Editing a nanobody against a glyoxalase-like domain-containing protein

Target, a glyoxalase-like domain-containing protein from Actinomycetes: MHKSRIGGIFIDHPATSFEASRAFWAAAMGRTGEQDCDPYFSLGTFSGQIVIELQRLEDDTGPRVHLDVDTDDVDAEADRLETLGARRLRSCDAGRYWQMVDPGGLVFCVIPPHTTDFDEQATRWD

Starting nanobody, numbered sequentially rather than by an antibody scheme: DVQLQESGGGLVQAGGSLRLSCAASGSTSFSYPTGWWRQAPGKEREFVARIGRRRKITLADSVKGRFTISIDSAENTLALQMNRLKPEDTAVYYCFAFGQNDYWGQGTQVTVSS

Computed backbone of the complex, before any changes:
């Protein structure tokens, strides 16, 4: 029916701590990194094509870590995750992806796939 | 590993257009971010355009409204459409893709004559 996998790990910081965190995690992981697009800075891929990025938050609600669930059908995956106890928070980027929360309150995203290994690594859901 | 090969450079008169292409070797799709840098003689390499992981496009201010970046999924190629070219756009243009390593092409020369 559709497929999904964990595609990214994001380290989220408000603007006041973003640059210090970016420098710390780049050094901690031994990576120079590269600007992805604003507000994301990429530390590259790990364990295959899973990305680790930093995200500068526009508000002061962080810091936090969030996961991206990559999927070929964001609505079907969001529906599946709701049957498991997640809840939708916000439709993002003109409906292109969902921000969601797990049963314990941890925010995560359900988003289209970004890597060539998606079909190989993803779990298929019927 | 990814190998990148640019094509489409050449000589063009000011006001003209060129389309650059960058092919990734093998069956591998581009890793994000991917895009273009350029280097004029005697200057440092400068950013031109990027497609990020969330498919957001970023263009350098000097090329906004004139250049368009895209990925052609059918041919697995990154493209840069350059319109209304100026002599200041003269440079070697490099494509890049960022993953476990920084991957760069060998470069293609663009020369814009007055």
């Amino acid at each position: 029916m559709h497929k999904s996998r964990i595609g990214g790990i994001f380290i989220d910081h408000p603007a006041t701590s973003f640059e210090a965190s970016r420098a710390f995690w780049a050094a901690a992981m031994g990576r120079t990194g590269e600007q992805d697009c604003d507000p994301y800075f990429s530390l590259g891929t790990f364990s295959g094509q899973i990305v680790i990025e930093l995200q500068r938050l526009e508000d002061d609600t962080g810091p936090r870590v969030h996961l991206d669930v990559d999927t070929d059908d964001v609505d079907a995956e969001a529906d599946r995750l709701e049957t498991l106890g997640a809840r939708r928070l916000r439709s993002c980027d003109a409906g292109r992806y969902w921000q969601m929360v797990d049963p314990g309150g941890l925010v995560f995203c359900v988003i289209p796939p970004h890597t060539t290994d998606f079909d190989e690594q993803a779990t298929r859901w019927d | 590993d990814v190998q990148l090969q640019e094509s489409g450079g050449g000589l063009v008169q000011a006001g003209g257009s060129l389309r650059l292409s960058c092919a990734a070797s093998g069956s591998t799709s581009f890793s994000y971010p991917t895009g273009w840098w350029r280097q004029a003689p005697g200057k440092e390499r400068e950013f031109v355009a990027r497609i990020g992981r969330r498919r957001k496009i970023t263009l350098a201010d000097s090329v906004k409204g004139r250049f368009t970046i895209s990925i052609d999924s059918a041919e697995n190629t990154l493209a840069l459409q350059m319109n209304r070219l100026k002599p200041e756009d003269t440079a070697v243009y490099y494509c890049f893709a960022f993953g476990q390593n920084d991957y760069w092409g060998q470069g293609t020369q663009v020369t814009v004559s007055s």

All structures and effects below were computed, and none was measured in an experiment.

1. The first edit was R to N at position 50, in the binder's CDR2. The starting design had no reliable pose, so R50 had no contacts to assign. Predicted binding went down. The variant could not be placed confidently either, leaving no structural explanation, and R50 stayed.

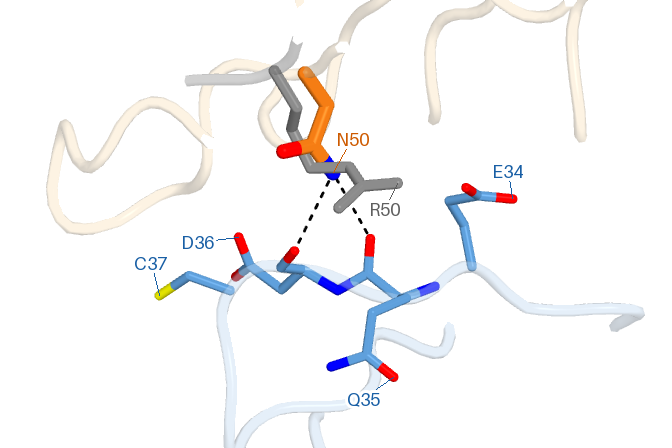
R to N at position 50 near target E34, Q35, D36 and C37, with the old side chain gray, the new one orange and target residues blue. Dashes in these pictures mark polar contacts in a single prediction; the discussion ignores those that don't recur across predictions.

2. Next came G to N at position 52, also in CDR2 and likewise without known contacts. With it in place, the target was predicted to be engaged far better. A credible pose emerged, with N52 against target D36 and C37. A small polar side chain plausibly supplied a foothold that glycine could not. This became the parent sequence.

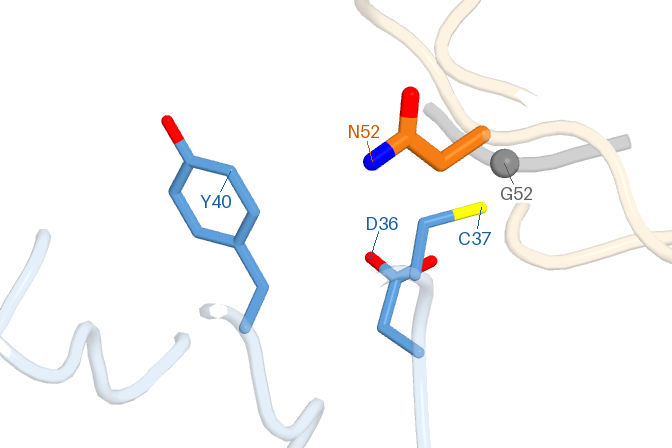
G to N at position 52, with target D36, C37 and Y40.

3. The edit was R to T at position 53. This CDR2 arginine formed salt bridges with target D68 and D70, lay against V51 and H114, and hydrogen bonded to H114. The variant was predicted to bind much less strongly. No dependable pose remained, probably because threonine lacked the reach and charge to meet those aspartates. R53 was kept.

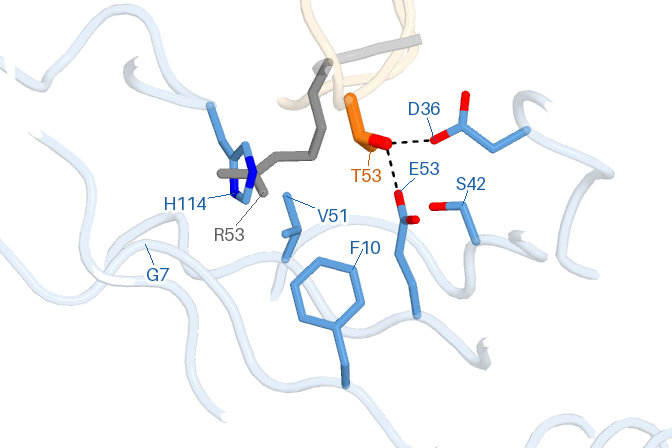
R to T at position 53, with target residues including V51, E53 and H114.

4. In CDR1, the edit was P to I at position 33, where proline rested on target D36. The computed verdict was much worse binding. I33 still touched D36, but the pose moved. Binder Y32 traded target H114 for T45, S29 left target T116, and R50 left target C37 while gaining polar contacts with E34 and D36. The branched side chain may have fitted the loop poorly. Proline stayed.

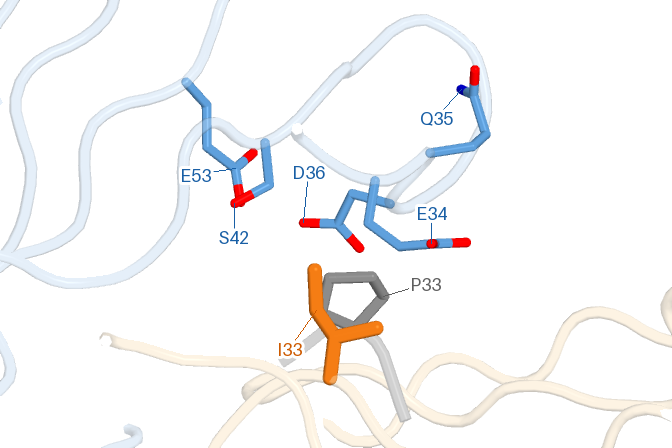
P to I at position 33, with target E34, Q35, D36, S42 and E53.

5. In CDR3, the edit was F to W at position 98. The phenylalanine lay across target G33, E34, S42, L43 and G44. Predicted binding fell sharply, and the variant had no trustworthy pose. The larger indole was probably too much for this patch, so F98 remained.

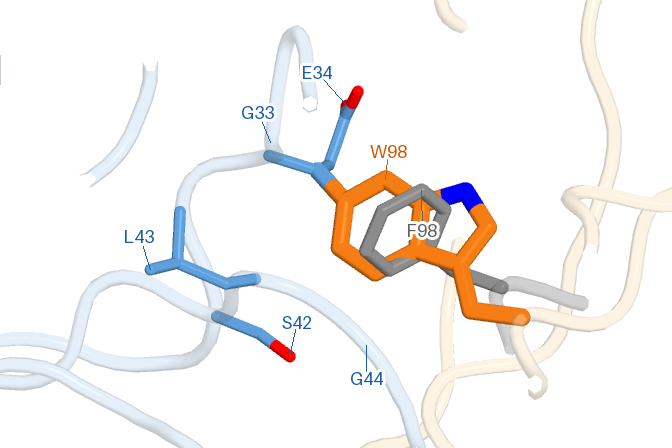
F to W at position 98, with target G33, E34, S42, L43 and G44.

6. This variant combined K to R at position 56 and T to Q at position 58, both in CDR2. K56 touched target C37 and hydrogen bonded to the backbone of D38, while T58 only grazed those residues. Modelled engagement improved over the parent sequence. R56 kept the lysine's contacts and added target Y40, Q58 brushed D36 through D38, and binder R53 gained a hydrogen bond to the target G7 backbone. Arginine's flat guanidinium group may have suited the tyrosine, but neither edit was tested alone. Both were carried forward.

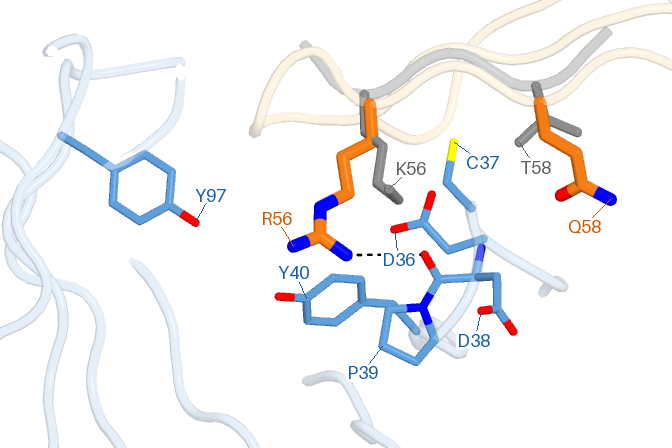
K to R at position 56 and T to Q at position 58, with target D36 through Y40 and Y97.

7. The edits were Y to Q at position 32 and N to H at position 52. Y32 leaned on target H114, and N52 on target D36 and C37. Bearing both, the binder was expected to bind far less strongly. Its placement became uncertain. Histidine may have crowded the asparagine's site, though losing the tyrosine could also have mattered. Neither edit was kept.

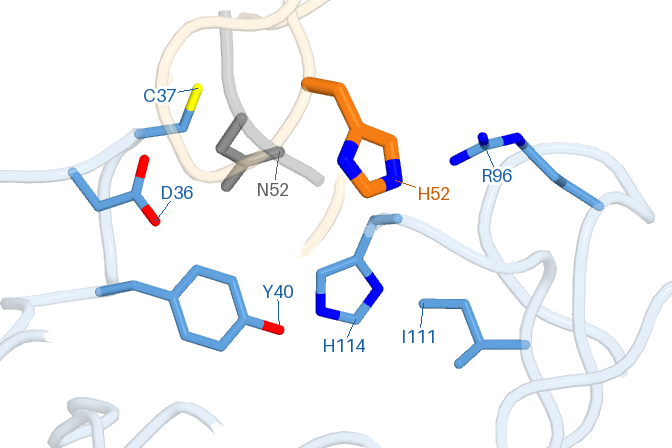
N to H at position 52, with target residues including D36, C37 and Y40.

8. P to I at position 33 was tried on the updated parent sequence, where proline still touched target D36. The predicted verdict was again much worse. I33 kept that contact and binder N52 even gained a hydrogen bond to D36, so the contacts did not explain the drop. Proline was retained.

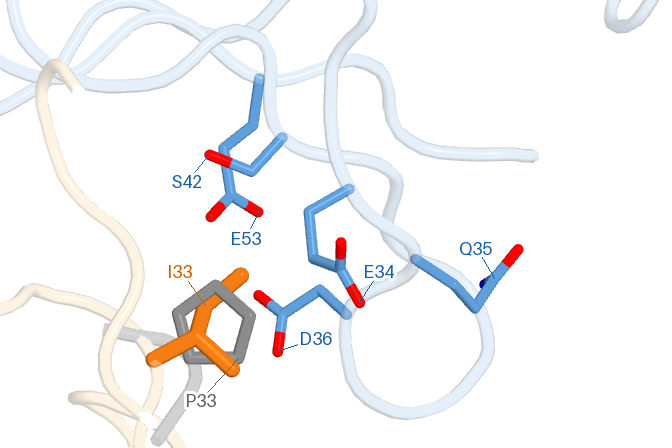
P to I at position 33 in the updated parent sequence, with target E34 through D36, S42 and E53.

9. The edit was F to S at position 98, replacing the ring that covered target G33, E34 and S42 through G44. Computed binding went down. Serine made only glancing contact with E34, S42 and G44. Together with the tryptophan result, this suggested a size preference that phenylalanine met, and it stayed.

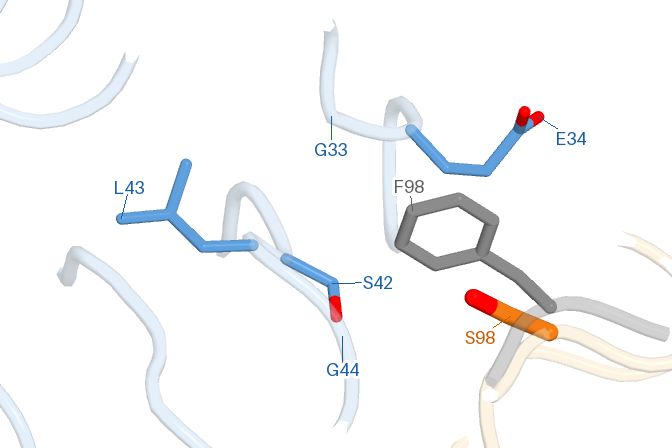
F to S at position 98, with target G33, E34, S42, L43 and G44.

10. The edit was R to Q at position 54 in CDR2. R54 nestled among target F10, Y40, Y97 and I111, with a hydrogen bond to Y40 and a salt bridge to D68. The target was predicted to be engaged less well. Q54 only rested on Y40, and binder R53 now bonded to target H114 through its backbone instead of its side chain. Glutamine was probably too short for this aromatic pocket and had no charge for D68. R54 remained.

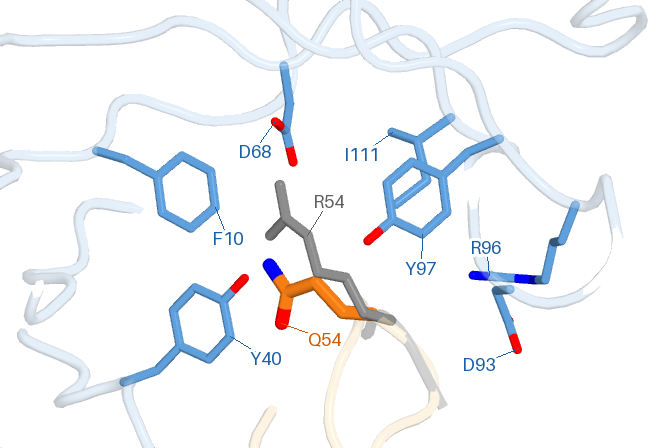
R to Q at position 54, with target residues including F10, Y40, D68, Y97 and I111.

11. The edit was Y to N at position 32, where the tyrosine touched target H114. Predicted binding strength was essentially unchanged. N32 met target V51, while binder S31 took up contact with H114, including a hydrogen bond to its backbone, and the backbone of binder S27 bonded to target Q49. The neighbors seemingly compensated for the missing ring. The parent sequence kept Y32.

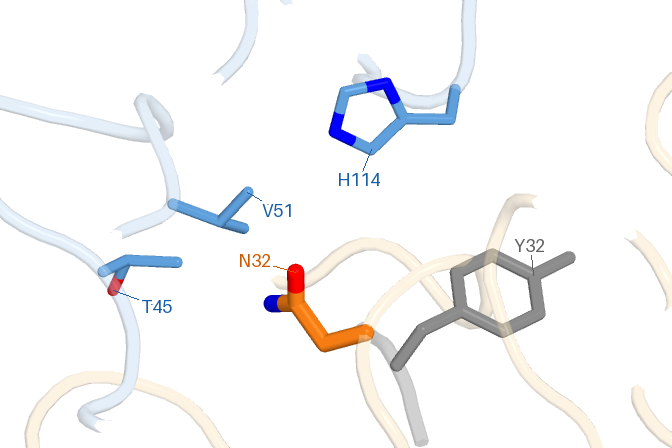
Y to N at position 32, with target T45, V51 and H114.

12. This variant paired N to W at position 52 with R to E at position 55. N52 sat on target D36 and C37, and R55 lay against target R96 despite their like charges. The modelled verdict was far worse, with no reliable pose. Tryptophan may have been too bulky, or glutamate unwelcome near the target's acidic residues, but the effects could not be separated. Both edits were dropped.

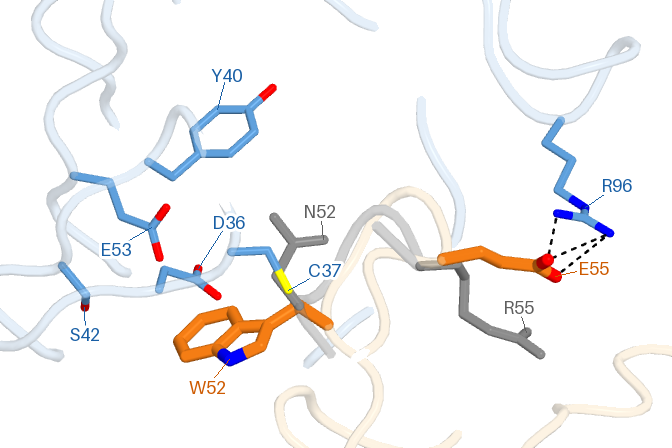
N to W at position 52 and R to E at position 55, with target residues including D36, C37 and R96.

13. The edit was P to L at position 33, the binder residue resting on target D36. Predicted binding stayed about level. L33 touched both E34 and D36. Binder S27 and S31 gained contacts with target T116 and H114 respectively, while R53 lost target G7 and V51. Leucine branches farther from the backbone than isoleucine, which may explain why it was tolerated. The parent sequence was unchanged.

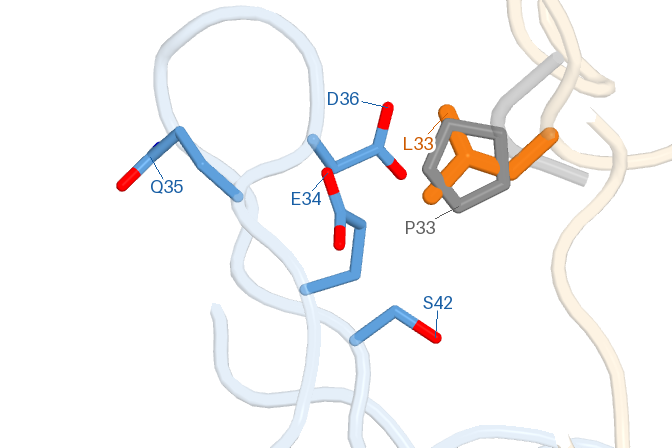
P to L at position 33, with target E34, Q35, D36 and S42.

14. The edit was S to F at position 31 in CDR1, where serine had no consistent target contact. With phenylalanine in place, computed engagement was better. F31 settled on target T45 and Q49, and binder N52 gained a hydrogen bond to target D36. The ring probably covered surface that serine had left unused. This became the parent sequence.

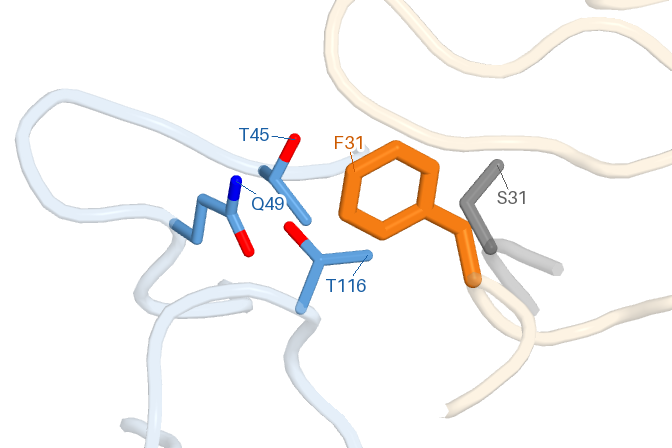
S to F at position 31, with target T45, Q49 and T116.

15. The edit was D to S at position 102 in CDR3, where the aspartate sat near the like charge of target E34. The variant was expected to bind about as strongly as before. S102 made no lasting contact, and binder N52 lost its hydrogen bond to target D36. Any relief of repulsion was apparently small or offset. D102 stayed.

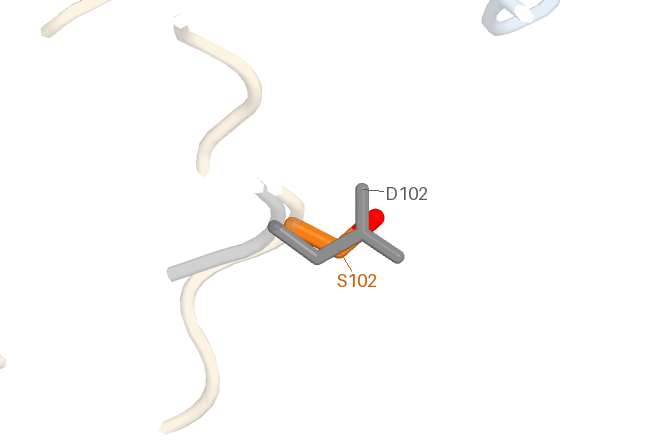
D to S at position 102, with no target residue close enough to be drawn.

16. The edit was P to S at position 33, again replacing the proline on target D36. The predicted verdict was much worse. S33 hydrogen bonded to target E34 and the pose shifted. Binder S29 and F30 found new contacts around target T45, G48 and Q49, but F31 lost T45 and Q49, and Y32 lost H114. Serine probably offered neither proline's rigidity nor leucine's nonpolar bulk. It was not kept.

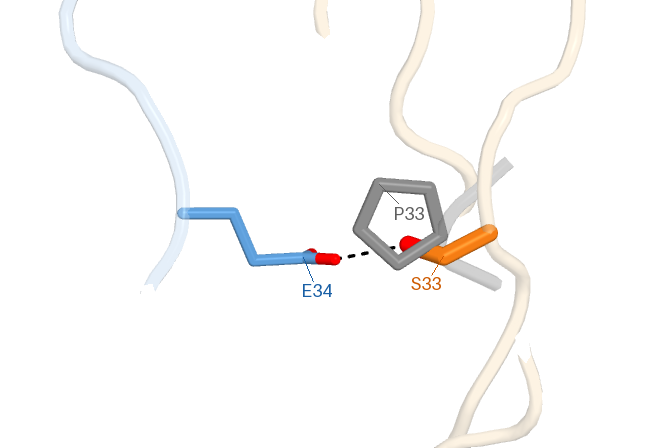
P to S at position 33, with target E34 and the old binder laid onto the new pose.

17. The edit was F to G at position 30, a CDR1 residue that only skimmed target H114. Computed binding dropped steeply. G30 grazed target T45, Q49 and T115, while binder F31 lost T45 and Q49, and N52 lost its hydrogen bond to target D36. F30 may have shaped the loop for its neighbors, something a flexible glycine could not do. It was retained.

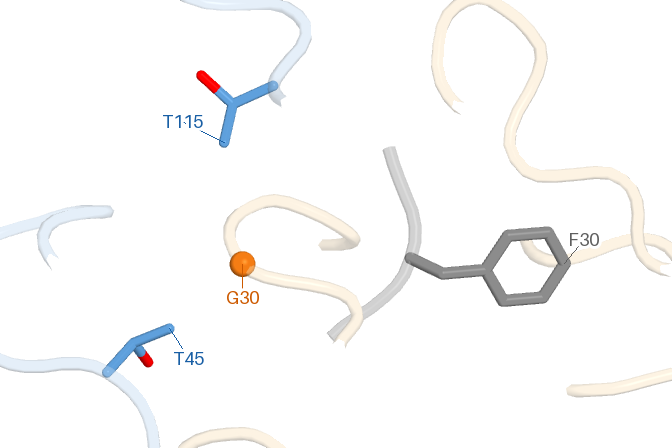
F to G at position 30, with target T45 and T115 and the old binder laid onto the new pose.

The best design was variant 14, carrying S to F at position 31, G to N at 52, K to R at 56 and T to Q at 58. It had a confidently modelled interface and was predicted to bind far better than the start.

Final sequence: DVQLQESGGGLVQAGGSLRLSCAASGSTSFFYPTGWWRQAPGKEREFVARINRRRRIQLADSVKGRFTISIDSAENTLALQMNRLKPEDTAVYYCFAFGQNDYWGQGTQVTVSS

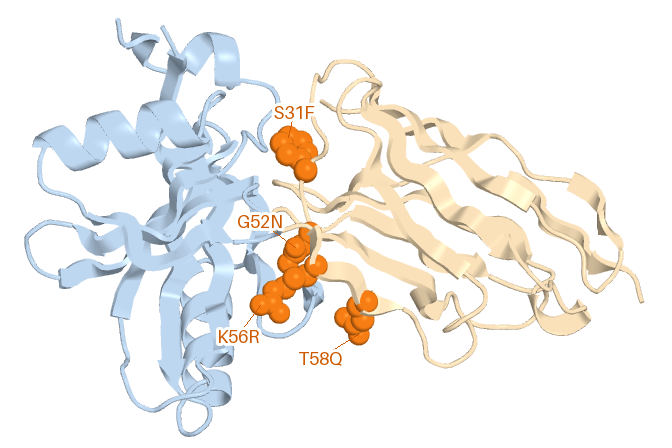
The final complex, with the target pale blue, the binder pale orange and side chains that differ from the start as orange spheres.

Against this target, the predictions favored long, positive side chains in CDR2: R53 for target D68 and D70, and R54 for D68 and the pocket of F10, Y40, Y97 and I111. Binder R50, N52 and R56 covered target Q35 through D38 and Y40, with asparagine the best residue tried at 52. Phenylalanine was preferred at binder position 98, over target G33, E34 and S42 through G44, and at 31, on target T45 and Q49. The backbone of binder G99 and Q100 also hydrogen bonded to that T45.

In CDR1, the predictions favored keeping F30 and having proline or leucine at 33, while N at 32 and, in CDR3, S at 102 made little difference. They argued against shorter, neutral replacements for R50, R53 or R54, tryptophan or serine at 98, isoleucine or serine at 33, and glycine at 30. Large rings at 52 were suspect too, though they were only tested alongside other edits.